# Minibinder mutations against an Aurantimonas coralicida protein

The target was a PD-(D/E)XK endonuclease-like domain-containing protein from Aurantimonas coralicida.

Target sequence: MTHFLFSEADHRYVMMPGSRRVPSVTQVLDMVGMSPDLSHLPIYYRERGRAIHSAMAFHLHGTLDESTLDERIVPFIDNGRRWLDNIAAVPLVVEHRWVHTELEYGGTLDLFCDSSLGPLLIDWKSTFHDPSYDVQVAGGYEPLLFNAARAGAVAVDPEQVAAARIAVVTLKQPMGKTHWCGRHGRGGVAHADTFRSALNVVRWRTEHKRGEG

Starting 65-residue minibinder: DLEKAKKLSLKLMMEEGQKGDELGDQAYSLWTDVMDIWNNPKSTDEEKEKIIERVKKFEKKVEAS

A model of the two together, with the target as the first chain:
């Protein structure tokens, strides 16, 4: 029976049976240079970014212990919570890991919700918006969620996913800010085509690595 | 110009951000604001001028510290 394993320590998705590693959305884009170069970030800020993501996920699950929040991430979480309140967000899928059963790439979805704006697929960023995030979220995460819905792995209909608007939300001061992916958040086939092209490149390179396993 | 401000803000963030102190946080925040302007094709000349001036002022603040 086909399934996957995920290692948080290594950020790796492995398909079973056969123990074959598959790339994540972010790994695909990093490897083809279609992402902001964040390799220079001091470790403190990378750790802060992870803490912000975790805290937002705990909040959306209703399990966030506010007494444990590092005071330096609180302004980001406040911005995220205010953003969610402003659209009357109802979480449907939170922090969900999946491997696309046909295209064989993995990812972790931040939030799929219903809202005053209809269904939304949302990715949190603690830094800034980058145009490549259209490909990451609309090109990578949306087809991943659609595939998971078709597989029955999440309790949403594929049609809800297909109808959703797609956005990146930056959480930095002074306030949470919406950055729609594609025209009016409608994504688009071009972003999925672009992601698949990047995935093909990554796969070819992985299969032809010389002397390295 | 804006490209020079982008490069300078990144340099300052990398240098000042190693300690994770308040000056480093200011450098990081400034760099992310510069990148928002840089990445937005609809940024106005006024927005660009303001962010360039913020970078110059921050550089002087760092040099004085």
């Amino acid at each position: 029976m086909t399934h996957f394993l995920f290692s948080e320590a290594d950020h790796r998705y492995v398909m079973m049976p056969g123990s074959r590693r598959v790339p994540s959305v972010t790994q695909v884009l990093d490897m083809v240079g279609m992402s902001p170069d964040l390799s220079h970030l001091p470790i403190y800020y990378r750790e802060r970014g992870r803490a912000i993501h975790s805290a937002m996920a705990f909040h959306l699950h209703g399990t966030l212990d506010e007494s444990t929040l590092d005071e330096r991430i609180v302004p980001f979480i406040d911005n995220g919570r205010r953003w969610l309140d402003n659209i009357a967000a109802v979480p449907l899928v939170v922090e969900h890991r999946w491997v696309h059963t046909e295209l064989e790439y993995g990812g972790t979805l931040d939030l799929f919700c219903d809202s005053s704006l209809g269904p939304l697929l949302i990715d949190w960023k603690s830094t800034f918006h980058d145009p490549s995030y259209d490909v990451q979220v609309a090109g990578g995460y949306e087809p991943l969620l659609f595939n998971a819905a078709r597989a029955g792995a999440v309790a949403v209909d594929p049609e809800q996913v297909a109808a959703a608007r797609i956005a990146v939300v930056t959480l930095k001061q002074p306030m949470g800010k919406t950055h729609w992916c594609g025209r009016h958040g409608r994504g688009g086939v071009a972003h999925a085509d672009t992601f698949r092209s990047a995935l093909n490149v990554v796969r070819w390179r992985t299969e032809h690595k010389r002397g390295e396993g | 110009d804006l490209e020079k401000a982008k490069k300078l803000s990144l340099k300052l963030m990398m240098e000042e951000g190693q300690k994770g102190d308040e000056l480093g946080d200011q450098a990081y925040s400034l760099w992310t604001d510069v990148m928002d302007i840089w990445n937005n094709p609809k940024s106005t000349d006024e927005e660009k001028e303001k962010i360039i001036e913020r970078v110059k002022k921050f550089e002087k603040k760092v040099e004085a510290s």

The binder's first helix lay against a target loop at His40, Leu41 and Pro42. Its second helix covered target Leu38, Tyr45 and Phe128 and made polar contacts with target Lys172 and the backbone of target His129.

All structures and outcomes here came from computational prediction, with nothing measured by experiment. Every mutation was in the binder.

## Met13 to Gln, Gly24 to Ala, Asp25 to Pro, Asn39 to Lys

This variant was flagged as probably far looser than the start in predicted binding. Met13 had rested on target Leu41 and Pro42, and Gly24 and Asp25 had hydrogen-bonded to target Tyr45. No reliable pose emerged. Proline may have distorted the second helix, though its effect was not isolated.

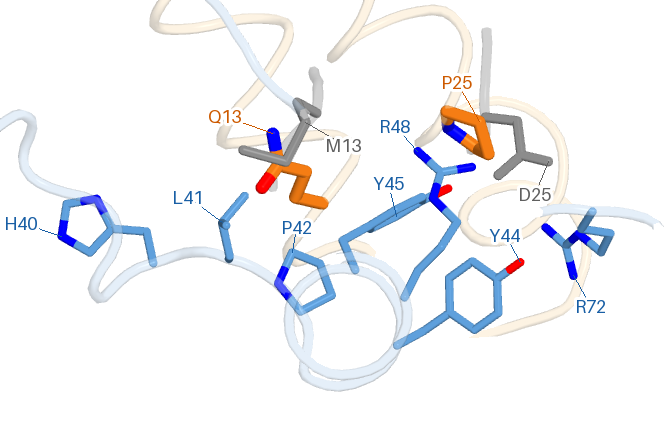
Met13 to Gln and Asp25 to Pro, overlaid on the earlier pose near target Leu41, Pro42 and Tyr45, with old side chains gray, new ones orange and target residues blue. The close-ups each come from a single predicted structure, whose polar contacts are dashed; the text goes by what most predictions agree on, which may be fewer bonds.

## Met14 to Glu, Gly17 to Val, Asp36 to Glu

These mutations yielded a looser predicted binder than the start. Met14 had contacted target His40, and Asp36 had formed a salt bridge with target Lys172. The variant's placement was too uncertain to explain the decline.

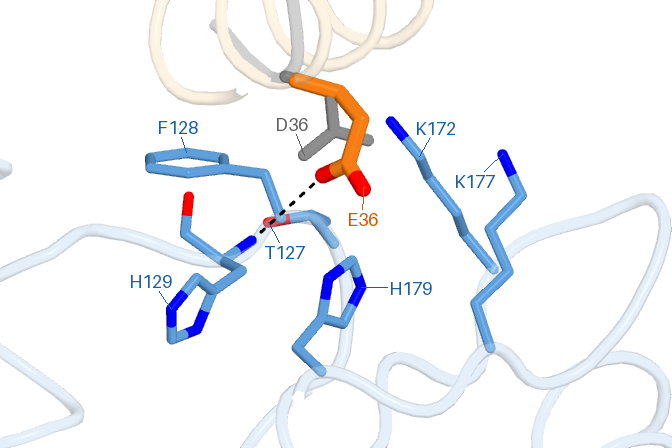
Asp36 to Glu near target Phe128, His129 and Lys172.

## Glu16 to Gln, Thr32 to Val, Asn40 to Asp

Assessed in the model, this binder underperformed the start. Of the replaced residues, only Thr32 had steady target contacts. Valine lacks its hydroxyl, which may have cost a hydrogen bond to target Lys172, but no dependable pose confirmed this.

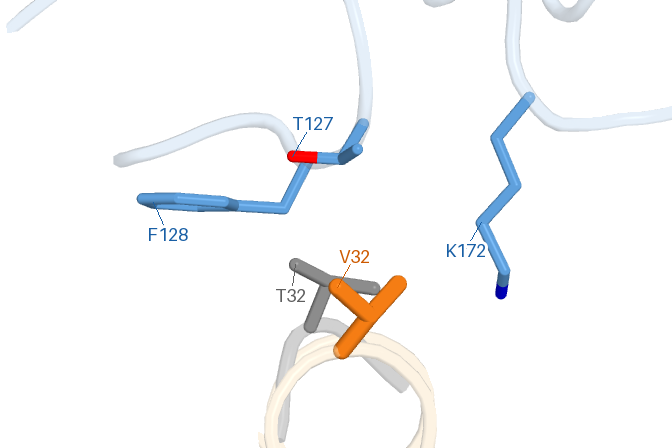
Thr32 to Val beside target Thr127, Phe128 and Lys172.

## Met14 to Lys, Gly20 to Phe, Asn39 to Ile

This entry was a large predicted regression from the start, with no clear binding orientation. The Gly20 backbone had hydrogen-bonded to target Arg72, and Asn39 to target His129 and Asp130. Phenylalanine may have strained the binder's loop, while isoleucine offered no polar side chain.

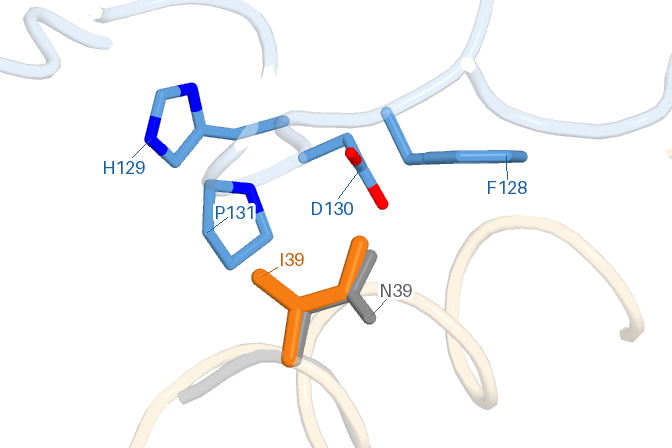
Asn39 to Ile, overlaid on the earlier pose near target His129, Asp130 and Pro131.

## Thr32 to Val, Asp36 to Glu, Asn40 to Asp

In terms of predicted binding, this variant improved on the start and became the best design so far. Val32 kept the packing against target Thr127, Phe128 and Lys172 without the hydrogen bond. Glu36 still bonded to the target His129 backbone but lacked the salt bridge to target Lys172, and Asp40 had no stable partner.

These contacts did not explain the gain. Each mutation had already appeared in a losing variant, so the accompanying changes evidently mattered.

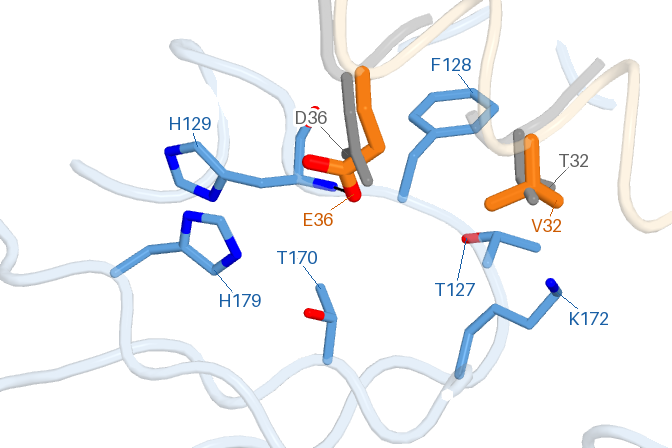
Asp36 to Glu and Thr32 to Val near target Phe128, His129 and Lys172.

## Asp21 to Trp, Val32 to Ile, Met35 to Asp, Glu36 to Thr

Upon these mutations, the complex was predicted to form far less readily than with the best design so far. Val32, Met35 and Glu36 had all leaned on target Phe128, whereas Asp21 had only grazed the target. The pose was unresolved, but replacing methionine with a charge beside an aromatic ring was one plausible cost.

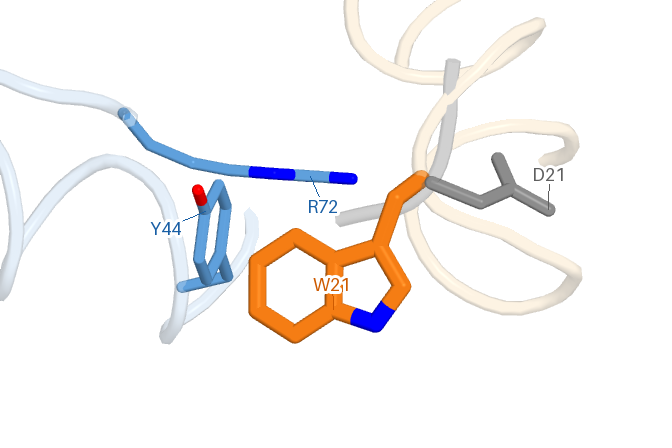
Asp21 to Trp, overlaid on the earlier pose near target Tyr44 and Arg72.

## Met14 to Glu, Gly17 to Val, Gln18 to Asn, Ser29 to Asp

The prediction flagged this variant as probably far tighter than the best design so far, and it was carried forward. Glu14 hydrogen-bonded to target His40, where methionine had only packed. Val17 settled against target Pro42 and Tyr45, which glycine had scarcely reached, while Asn18 drew back from that proline. Asp29 traded serine's hydrogen bond to target Lys172 for packing and formed a salt bridge with target Arg48.

Elsewhere, Glu36 gained contacts with target Thr170 and Gln173, Met13 left target Pro42, and Gly20 and Gly24 lost their backbone bonds to the target. The new packing and charge pairing may have outweighed those losses. Glu14 and Val17 had lost in another combination, and no mutation could take sole credit.

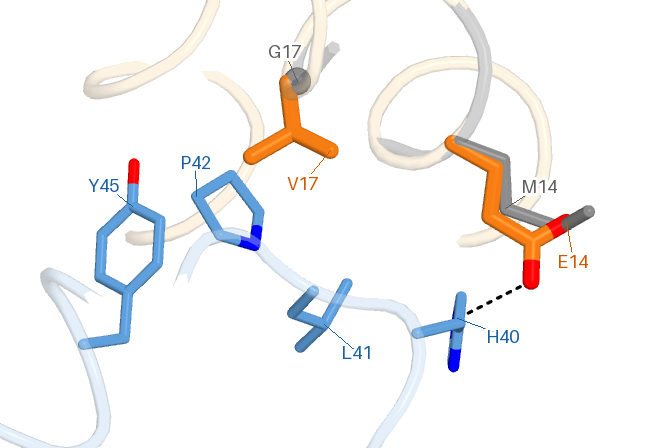
Gly17 to Val and Met14 to Glu near target His40, Pro42 and Tyr45, with the old binder overlaid on the new pose.

## Met13 to Ile, Gly24 to Asn, Glu36 to Lys, Asn39 to Ala

The resulting binder was predicted to be much looser than the best design so far and could not be placed reliably. Glu36 had hydrogen-bonded to target Thr170 and His179 and, like Asn39, to the target His129 backbone. Reversing one side chain's charge and truncating the other probably disrupted this network.

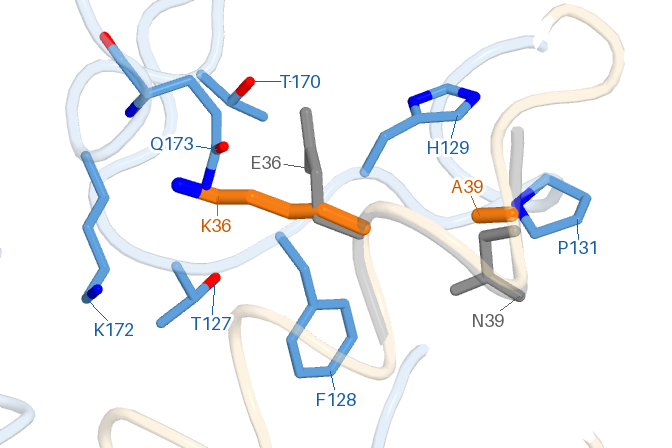
Glu36 to Lys and Asn39 to Ala, overlaid on the earlier pose near target His129, Pro131 and Thr170.

## Glu14 to Pro, Asn18 to Asp, Tyr28 to Phe

As modelled, this binder greatly underperformed the best design so far, and its position was uncertain. Proline removed the side chain that bonded to target His40 and may have kinked the first helix. Phenylalanine retained the ring that had lain against target Leu41 and Tyr45; the cost of losing the hydroxyl could not be separated out.

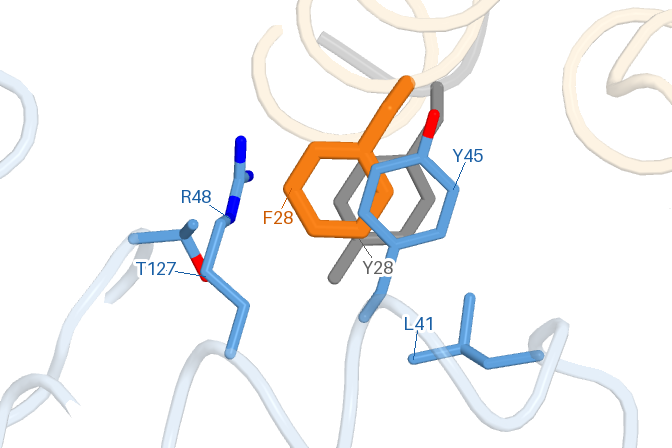
Tyr28 to Phe near target Leu41, Tyr45 and Arg48.

## Val17 to Met, Met35 to Phe, Glu36 to Lys

This entry marked a steep predicted regression from the best design so far. Larger side chains may have crowded target Pro42 and Phe128, where Val17 and Met35 had fitted, and lysine could not accept the hydrogen bonds of Glu36. No trustworthy pose distinguished these explanations.

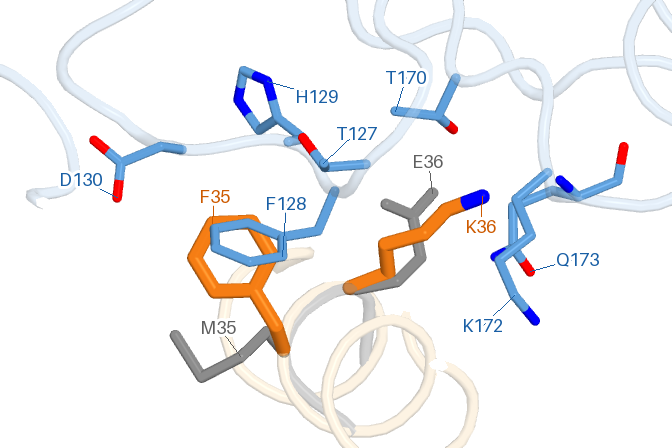
Glu36 to Lys and Met35 to Phe, overlaid on the earlier pose near target Phe128, His129 and Lys172.

## Asp25 to Glu, Trp38 to Tyr, Lys42 to Asp

For predicted binding, this variant was an improvement over the best design so far and replaced it. Glu25 only brushed target Tyr45 and Arg72, giving up aspartate's hydrogen bond to the tyrosine. Binder positions 38 and 42 had no persistent target contacts before or after. Asn39 gained packing against target Asp130, but the contacts left the gain largely unexplained.

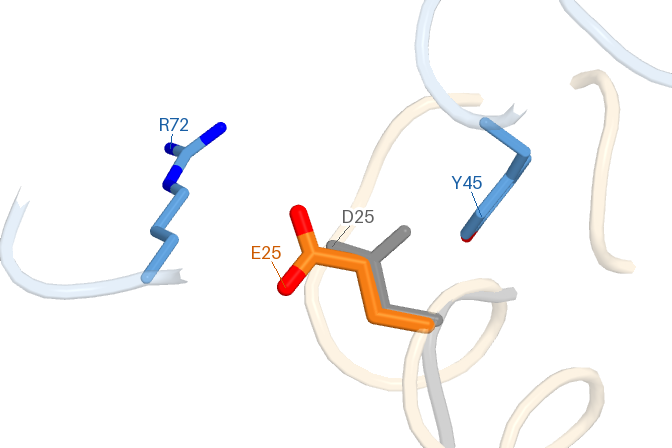
Asp25 to Glu near target Tyr45 and Arg72.

## Leu12 to Phe, Glu16 to Gln, Lys57 to Glu

With these mutations, the complex was expected to form about as readily as with the best design so far, which was retained. None of these positions engaged the target steadily with either side chain.

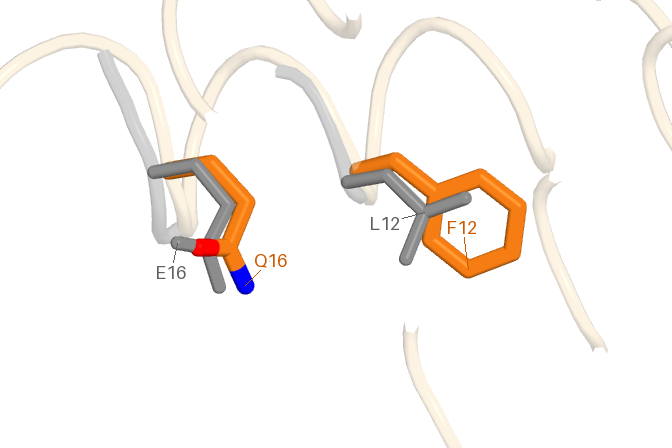
Leu12 to Phe and Glu16 to Gln, with no target residue close enough to draw.

## Met13 to Phe, Val32 to Met, Glu36 to Ser

Modelling flagged this variant as probably much looser than the best design so far and gave no credible pose. Met13 had fitted against target Leu41, and Val32 against target Phe128. Their replacements may have been too large, and serine too short to reach the partners of Glu36.

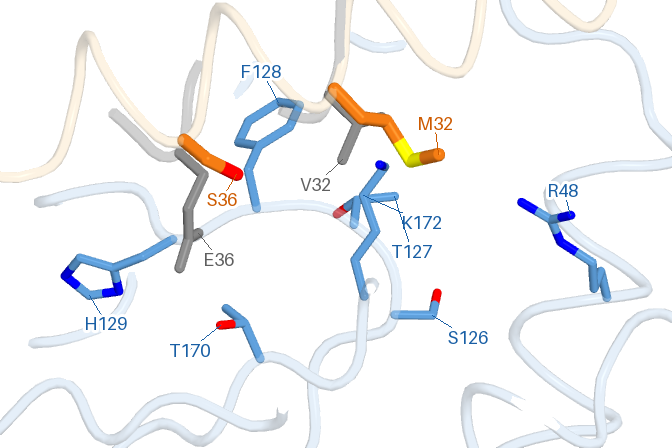
Glu36 to Ser and Val32 to Met near target Phe128, Thr170 and Lys172.

## Lys6 to Arg, Leu12 to Phe, Glu16 to Gln

This binder was predicted to be about as tight as the best design so far and was not carried forward. The mutated positions remained without lasting target contacts. Asn39 lost its packing against target Asp130, suggesting that this contact mattered little.

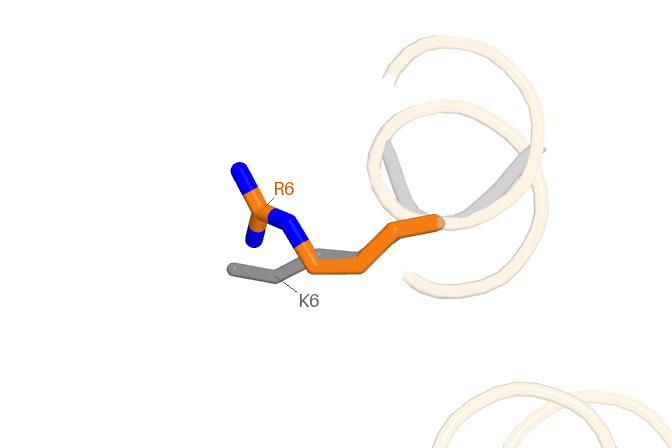
Lys6 to Arg, with no target residue close enough to draw.

## Met13 to Trp, Gly24 to Asp, Val32 to Tyr, Asn39 to Leu

Assessed computationally, this binder fell far short of the best design so far and had no well-defined placement. Bulky rings may have clashed where Met13 met target Leu41 and Val32 met target Thr127 and Phe128. Leucine also lacked the amide of Asn39, which had hydrogen-bonded to target His129.

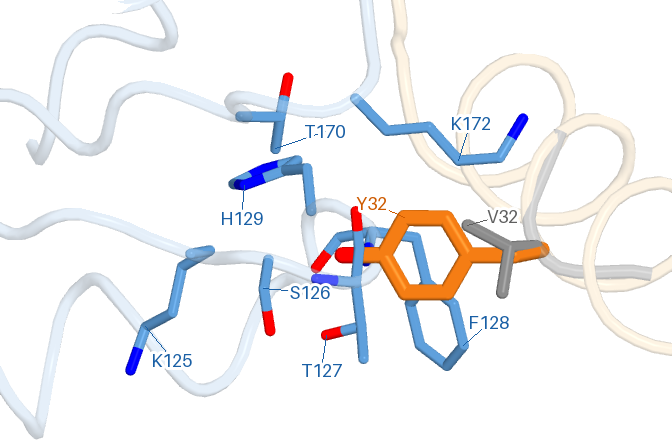
Val32 to Tyr, overlaid on the earlier pose near target Thr127, Phe128 and Lys172.

## The design and its interface

The overall best was the variant that added Asp25 to Glu, Trp38 to Tyr and Lys42 to Asp. It inherited Glu14, Val17, Asn18, Asp29, Val32, Glu36 and Asp40. Its interface was confidently modelled, and its predicted binding far exceeded that of the start.

Final sequence: DLEKAKKLSLKLMEEEVNKGDELGEQAYDLWVDVMEIYNDPDSTDEEKEKIIERVKKFEKKVEAS

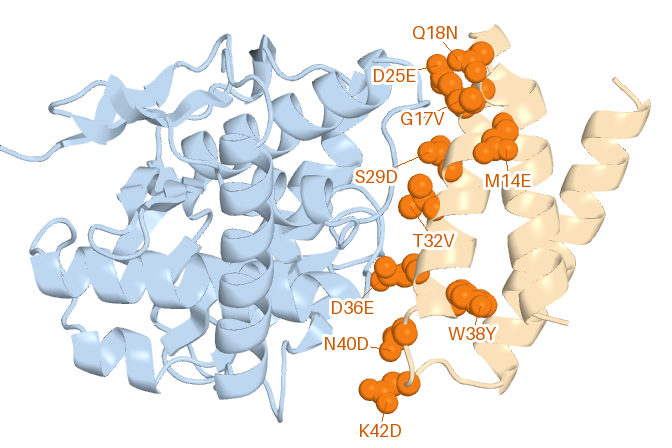
The whole final complex, with the target pale blue, the binder pale orange and side chains that differ from the start as orange spheres.

The predictions favored a hydrophobic face of aliphatic and aromatic side chains. Met13, Val17 and Tyr28 covered target Leu41, Pro42 and Tyr45, while Trp31, Val32 and Met35 gathered around target Phe128.

Around that face, they favored acidic and polar residues. Asp29, Asp33 and, in the final model, Asp40 paired with target Arg48, Lys172 and Lys177, respectively. Glu14 hydrogen-bonded to target His40, Glu36 to target Thr170 and His179, and both Glu36 and Asn39 to the target His129 backbone.

The predictions disfavored variants with proline in a helix, larger residues at binder position 32, lysine or short hydroxyl side chains at 36, or replacements for Met13, Met35 or Asn39. Because the mutations came in groups, each of these cautions remained an inference.